# Designing a nanobody against a DUF4177 protein

The target is a DUF4177 domain-containing protein from Metallibacterium, or possibly one domain of it: MRAGHFFHIENANMTADDIRFEYQVIQLKPAFIGGVTDDALQAALNAAGREGWELVQILYAQNPDLGMRLVCKRAR

The starting nanobody, numbered sequentially along the chain, is: QVKLEESGGGLVQAGGSLRLSCAASGSISSIYFMGWFRQAPGKEREFVADIFWSKGSTYYADSVKGRFTIYRDNYKNTVYLQMNSLKPEDTAVYYCNALDLEAARQYWGQGTQVTVSS

Backbone model:
Amino acid sequence: MRAGHFFHIENANMTADDIRFEYQVIQLKPAFIGGVTDDALQAALNAAGREGWELVQILYAQNPDLGMRLVCKRAR
Amino acid sequence: QVKLEESGGGLVQAGGSLRLSCAASGSISSIYFMGWFRQAPGKEREFVADIFWSKGSTYYADSVKGRFTIYRDNYKNTVYLQMNSLKPEDTAVYYCNALDLEAARQYWGQGTQVTVSS
């Protein structure tokens, strides 16, 4: 089959549709006083963001000793 | 209590180099990252570079890419910032910053002045 001219449209769309994700869980244990502070949470989120991680959800533990878990994803 | 101690700041001419050090002491146990922020007079504190402890991956602000290198000591809780090709715009107080996951605590050093003259 001889190659014809192709419209150069679908490469961008196929690249977007083929994105796959990896996931990371970052656990912040509570400090003995005051729990997880906003400063610590923001520091964790910003650091993860620099590495390309997007926050998906924060899981709050029923057991306070487990603190909170940041479920993050990024394209691979 | 965790303590971050910076050193290596000073006065240097444009085009010169400095190496900053930051050592973490005390009960820091599960470092997520250590790194550097800086603050020039009248400006907000801005990210410079960090290194993640588990994978050793590094990240840089766009303004310092290719000129600054962050690395860590393999045997202790210490990070270094090698600053090459310094510009007057790099003049700032440089702060070491760390996050300990086991304490859910962020720590800051007291800062070290870097002054780059023309």

All structures here, and the effect of every substitution, come from computational prediction rather than measurement.

## Design 1: D50E and L99F

In the binder, Asp50 of CDR2 forms a salt bridge with the target's Arg50, while Leu99 of CDR3 rests on the target's helical Ala40 and Ala44. Together, D50E and L99F are expected to enhance affinity, and this design becomes the baseline.

Glu50 keeps the salt bridge and also packs against Arg50. Phe99 extends its reach to Leu28 and Ala43, plausibly because small alanines leave room for a broad ring. Either substitution could supply the gain, which comes despite lost contacts from binder Tyr32, Ser57 and Ala104.

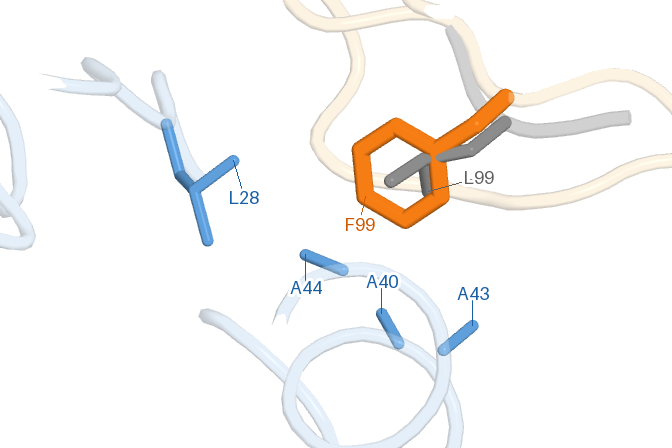
L99F beside target Leu28, Ala40, Ala43 and Ala44, with the old side chain gray, the new one orange and target residues blue. In every panel, a dashed line is a polar contact in that particular model; a bond that most other predictions lack is treated as absent in the text.

## Design 2: S57F and F99V

Binder Ser57, in CDR2, now only grazes target Glu51, whereas Phe99 covers Leu28 and the alanine patch. S57F with F99V brings a large predicted loss.

No reliable pose emerges. Valine is probably too short to span the patch, and phenylalanine offers Glu51 no polar partner, but the two effects cannot be separated.

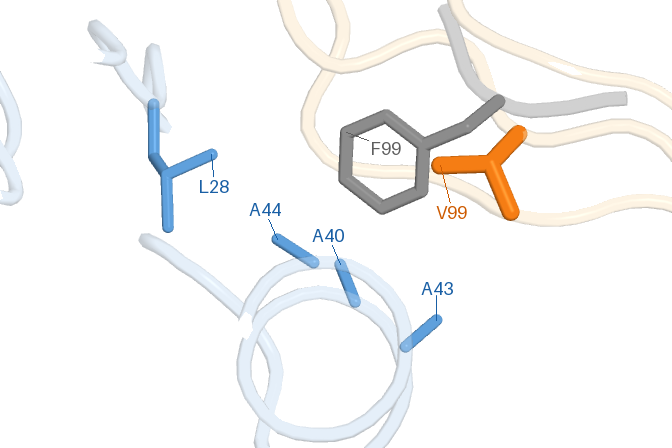
F99V with target Leu28, Ala40, Ala43 and Ala44.

## Design 3: Y32I and L101E

Tyr32 of CDR1 lies against target Ile26 and Ala44, and Leu101 of CDR3 makes a main-chain hydrogen bond with target Lys29. The combination of Y32I and L101E is predicted to be severely damaging.

The complex cannot be modelled with confidence. Losing the ring at 32 could be responsible, as could placing a charge near the target's nonpolar Ile26 and Leu28.

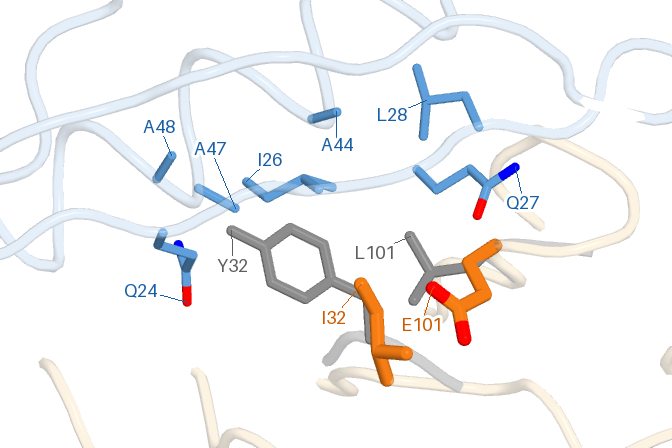
L101E and Y32I laid onto the baseline pose, near target Ile26, Gln27, Leu28 and Ala44.

## Design 4: F52M and L101V

The binder's Phe52, in CDR2, sits on target Ala47 and Glu51, while Leu101 pairs with the Lys29 backbone. With F52M and L101V, the design underperforms badly in silico.

Its binding mode is uncertain. Both replacements are hydrophobic, which suggests that shape matters at one or both sites.

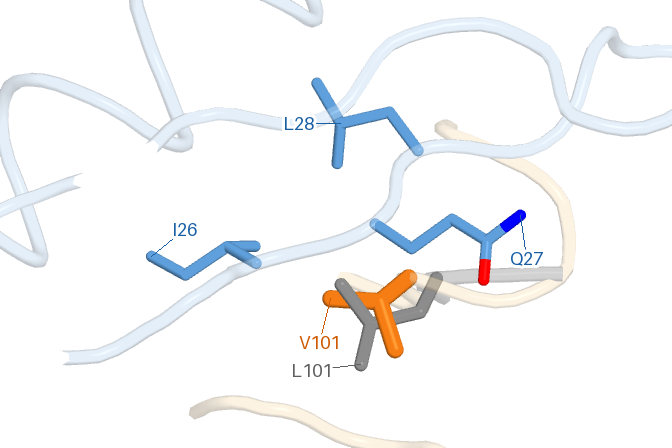
L101V beside target Ile26, Gln27 and Leu28.

## Design 5: Y32R and E50Y

Here the substitutions replace binder Tyr32, which touches Ile26 and Ala44, and Glu50, the partner of target Arg50. Y32R plus E50Y is expected to reduce affinity sharply.

There is no dependable structure to inspect. The pair puts a charge against a nonpolar surface and removes the acid from a salt bridge, and either might be enough.

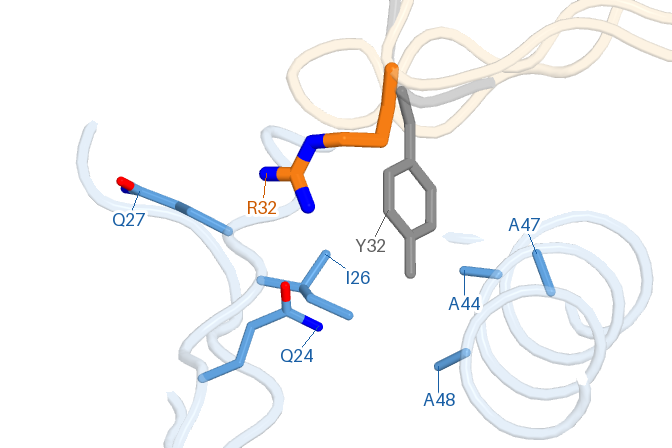
Y32R laid onto the baseline pose, near target Ile26, Ala44, Ala47 and Ala48.

## Design 6: F52M

F52M now appears alone, replacing the binder ring that covers Ala47 and Glu51. It is predicted to be deleterious, though less so than with L101V.

Met52 leaves Ala47 and only brushes Glu51. A flexible chain seems to settle less well on this helix face. The steeper drop in design 4 also casts suspicion on Val101.

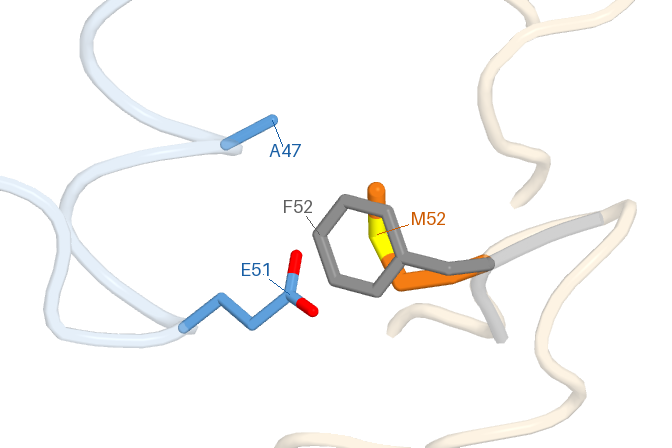
F52M with target Ala47 and Glu51.

## Design 7: F33I and F52L

Binder Phe33, in CDR1, shares target Ala47 with Phe52, which also touches Glu51. Combining F33I and F52L gives a heavy predicted loss.

No convincing pose is found. Removing both rings may leave Ala47 poorly covered, although neither substitution is tested alone.

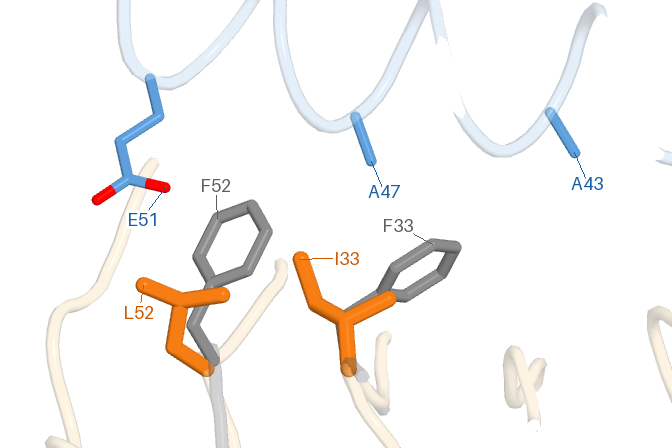
F52L and F33I laid onto the baseline pose, with target Ala43, Ala47 and Glu51.

## Design 8: S57R and Y59V

In CDR2, Ser57 makes marginal contact with target Glu51, and Tyr59 lies across Arg50 and Glu51. The design carrying S57R and Y59V outperforms the baseline in silico, and both substitutions are carried forward.

Arg57 packs against Glu51 and forms a salt bridge with it, while the smaller Val59 retains the tyrosine's partners. Arg57 comes close to the like-charged target Arg74, but binder Lys55 no longer does. The new ion pair is an attractive explanation, though Val59 may contribute too.

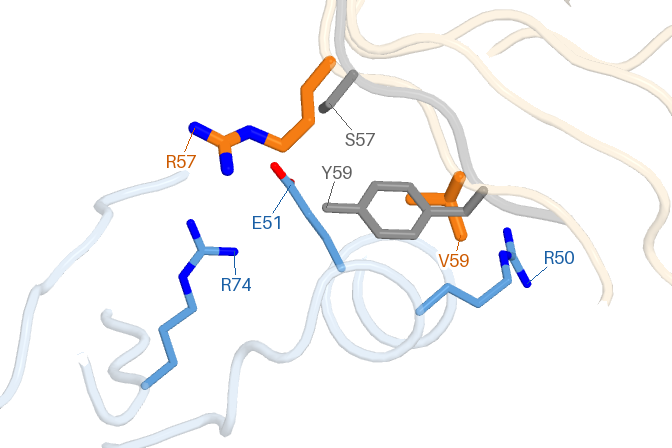
Y59V and S57R with target Arg50, Glu51 and Arg74.

## Design 9: F52I

On the new baseline, binder Phe52 still contacts Ala47 and Glu51. F52I is predicted to be neutral, and phenylalanine stays.

Ile52 packs on Glu51 but gives up Ala47. Elsewhere in the binder, Val59 loses Glu51 and Tyr32 gains a hydrogen bond to the target's Ala48 backbone. These shifts may cancel out. A ring is apparently dispensable here, at least on this background.

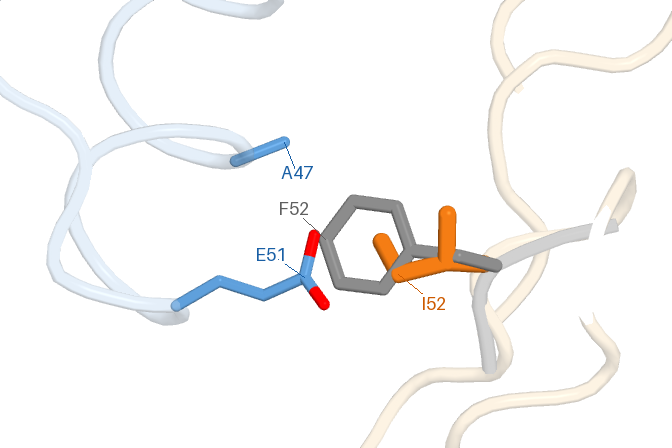
F52I with target Ala47 and Glu51.

## Design 10: F52Q

F52Q puts an amide in place of the same ring over Ala47 and Glu51. The substitution is predicted to be highly deleterious.

The binder has no well-defined placement. Since isoleucine is tolerated and methionine is not, glutamine may suffer from being both polar and flexible.

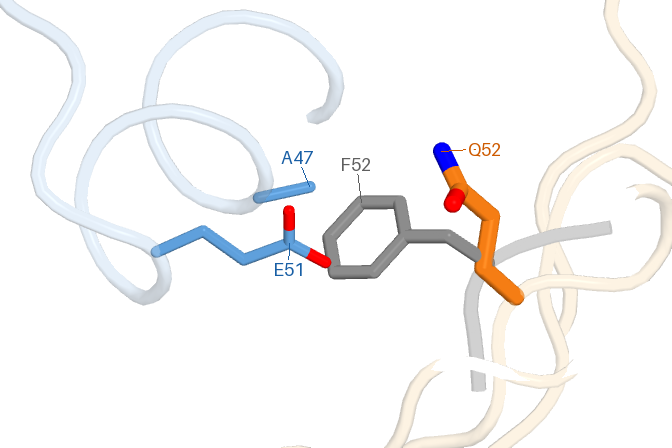
F52Q with target Ala47 and Glu51.

## Design 11: F52Y and Q106A

F52Y adds a hydroxyl to the ring on Ala47 and Glu51. Q106A removes a CDR3 side chain that hydrogen-bonds to target Asp39 and touches Ala43. Together they are expected to reduce affinity greatly.

Without a trustworthy pose, a poorly accommodated hydroxyl and a missing hydrogen bond remain equally possible causes.

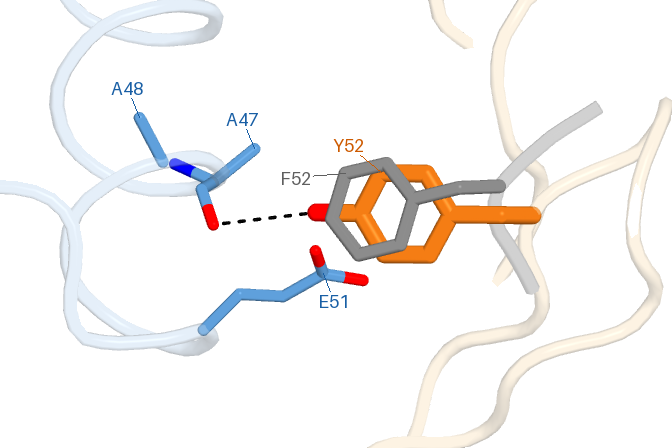
F52Y with target Ala47, Ala48 and Glu51.

## Design 12: F99L and A103F

Binder Phe99 spans Leu28 and the alanine patch, while Ala103, also in CDR3, skims target Lys29 and Ala31. F99L with A103F is predicted to be tolerated, with no clear gain, so the baseline stands.

Leu99 holds the alanines but loses Leu28, and Tyr32 slips off Ala44. Meanwhile, Phe103 and binder Arg105 pack against Ala31, and binder Ala104 gains contact with Val36 and a backbone hydrogen bond to Lys29. The added loop contacts may offset the smaller residue at 99.

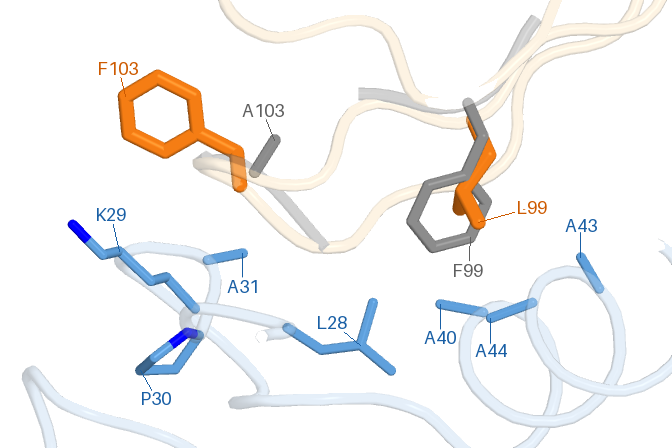
F99L and A103F with target Leu28, Lys29, Ala31, Ala40, Ala43 and Ala44.

## Design 13: L101I

L101I swaps in an isomer of the binder leucine whose backbone bonds to Lys29. The result is a large predicted loss.

The hydrogen bond disappears, and Ile101 only skims the target from Ile26 to Lys29. Tyr32 also loses Ala44, though binder Gln106 now packs on Asp39. Branching next to the main chain may keep this position from seating against the target strand.

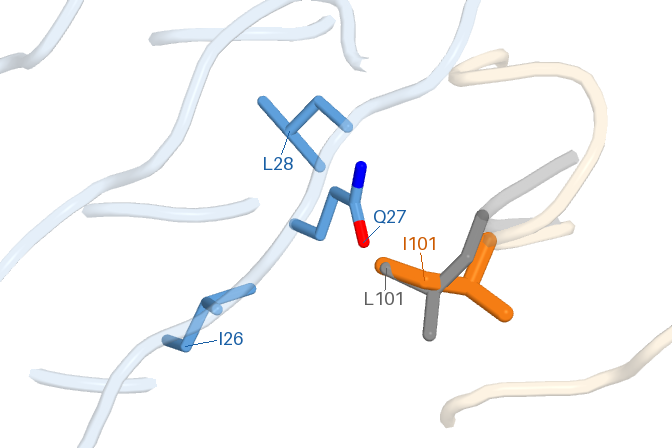
L101I beside target Ile26, Gln27 and Leu28.

## Design 14: F33W and A104K

Binder Phe33 rests on Ala47, and Ala104 of CDR3 lightly touches target Leu28, Lys29, Val36 and Ala40. F33W together with A104K is predicted to be very damaging.

No credible pose results. Both substitutions add bulk, and the lysine brings a positive charge to a mostly nonpolar spot beside Lys29, so crowding or repulsion could be involved.

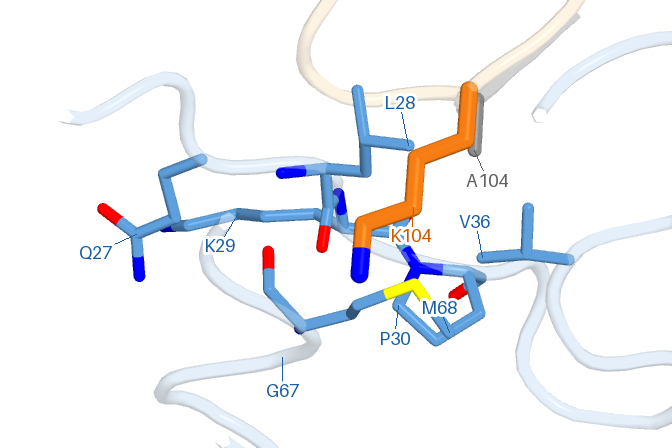
A104K laid onto the baseline pose, near target Leu28, Lys29, Pro30 and Val36.

## Design 15: Y32F and L101V

Y32F takes the hydroxyl off the binder ring that touches Ile26 and Ala44, while L101V shortens the residue paired with Lys29. This design underperforms by a wide margin in silico.

Phe32 keeps Ile26 but loses Ala44. Val101 preserves the backbone hydrogen bond, and binder Ala104 adds another to Lys29, so the contacts do not explain the size of the drop. Valine does share isoleucine's branching, hinting that side-chain shape matters even when the bond survives.

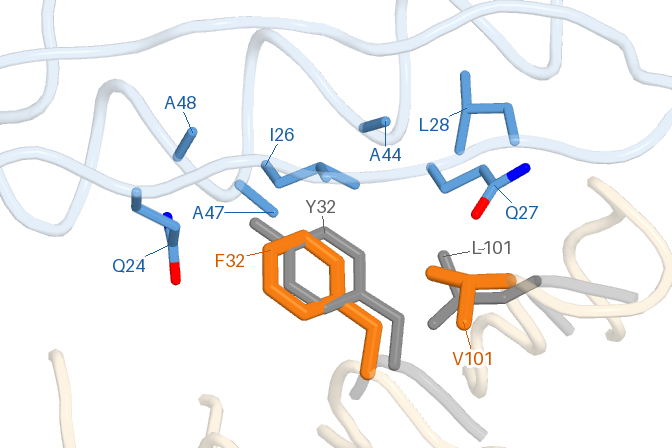
Y32F and L101V with target Ile26, Gln27, Leu28 and Ala44.

## Design 16: Y32F and E102Y

Y32F again alters the ring on Ile26 and Ala44, this time with E102Y, at a CDR3 glutamate that now only grazes target Lys29. The pair is expected to reduce affinity.

Phe32 once more touches Ile26 alone, and Tyr102 makes only glancing contact with Lys29 and Ala31. Losing either the Ala44 contact or the acid near Lys29 could account for this. The decline is milder than in design 15, which again points toward Val101 there.

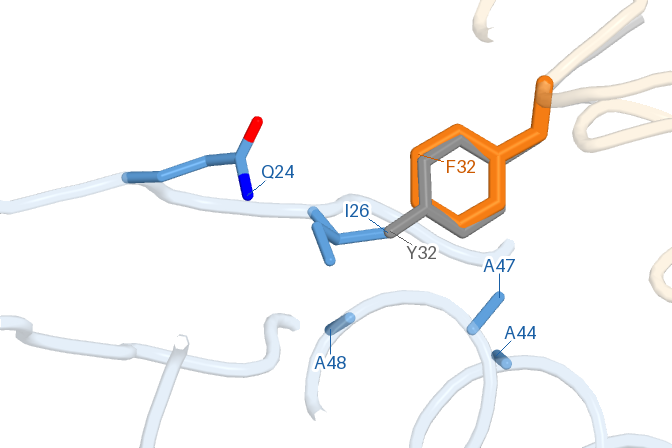
Y32F with target Gln24, Ile26, Ala44, Ala47 and Ala48.

## Design 17: Y32K

Y32K alone replaces the binder's aromatic contact with Ile26 and Ala44. It is predicted to be strongly deleterious.

The pose becomes unreliable, and this time position 32 is the only change. A flexible, charged chain is probably a poor substitute for a ring on this nonpolar surface.

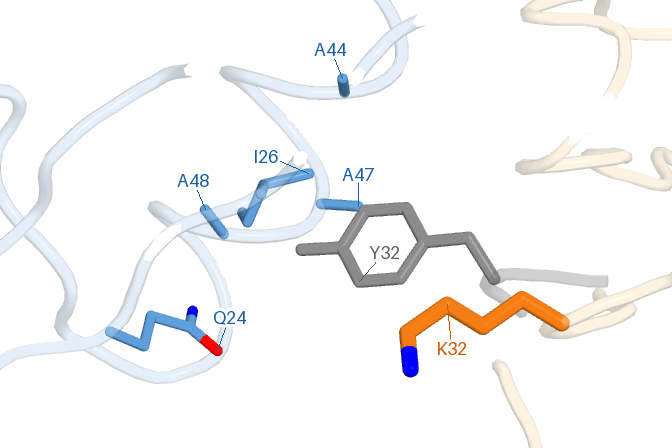
Y32K with target Gln24, Ile26, Ala44, Ala47 and Ala48.

## Design 18: A103G

A103G removes a binder methyl group at a position that only skims target Lys29 and Ala31. It is predicted to be beneficial and is kept.

Gly103 makes a main-chain hydrogen bond with Lys29, and neighbouring Ala104 now packs on target Pro30, although Gln106 leaves Ala43. Glycine's conformational freedom probably lets CDR3 follow the target loop more closely.

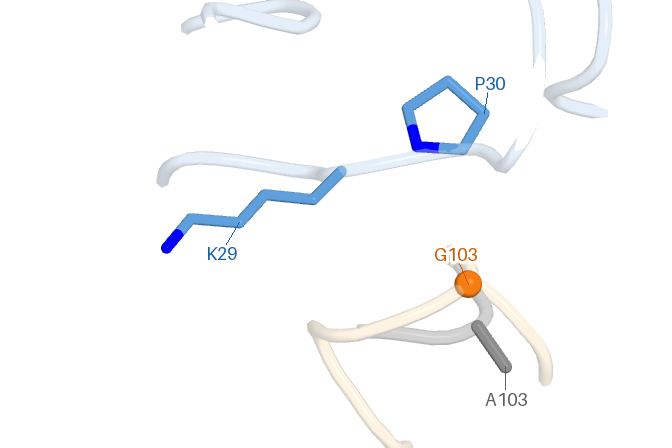
A103G with target Lys29 and Pro30.

## The final design

Design 18 is the best overall, carrying D50E, S57R, Y59V, L99F and A103G: QVKLEESGGGLVQAGGSLRLSCAASGSISSIYFMGWFRQAPGKEREFVAEIFWSKGRTVYADSVKGRFTIYRDNYKNTVYLQMNSLKPEDTAVYYCNAFDLEGARQYWGQGTQVTVSS

It far outperforms the starting nanobody in silico, although its predicted interface is only moderately confident.

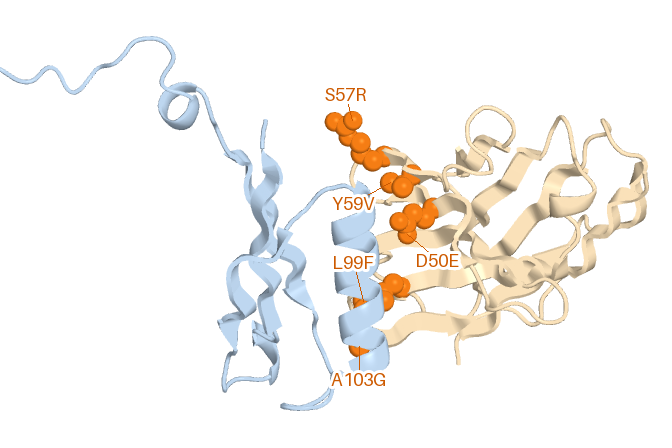
The final complex, with the target pale blue, the binder pale orange and the side chains that differ from the start as orange spheres.

## What the target wants from a binder

The predictions favor broad nonpolar side chains over the target's alanine-rich helix and adjacent strand. Binder Tyr32 covers Ile26 and Ala44, Phe33 and Phe52 cover Ala47, and Phe99 bridges Leu28, Ala40, Ala43 and Ala44. Isoleucine is tolerated at 52, as is leucine at 99 when accompanied by Phe103.

At the helix's charged end, they favor complementary charges: binder Glu50 against target Arg50, and Arg57 against Glu51, with framework Phe47 and Val59 packing alongside. Both charged residues arrived with other substitutions, and in the final model Arg57 packs on Glu51 without its earlier salt bridge and remains close to Arg74.

Along the target loop, the preference is for backbone pairing with Lys29 through Leu101 and a flexible Gly103. Binder Glu102 lies against Lys29, and the small Ala104 fits against Leu28 and Pro30.

The clearest things to avoid, according to the predictions, are lysine at 32, glutamine or methionine at 52, and isoleucine, and probably valine, at 101. Changing Phe33, removing the acid at 50, shrinking 99 to valine and putting lysine at 104 also look risky, though each is seen only alongside another substitution.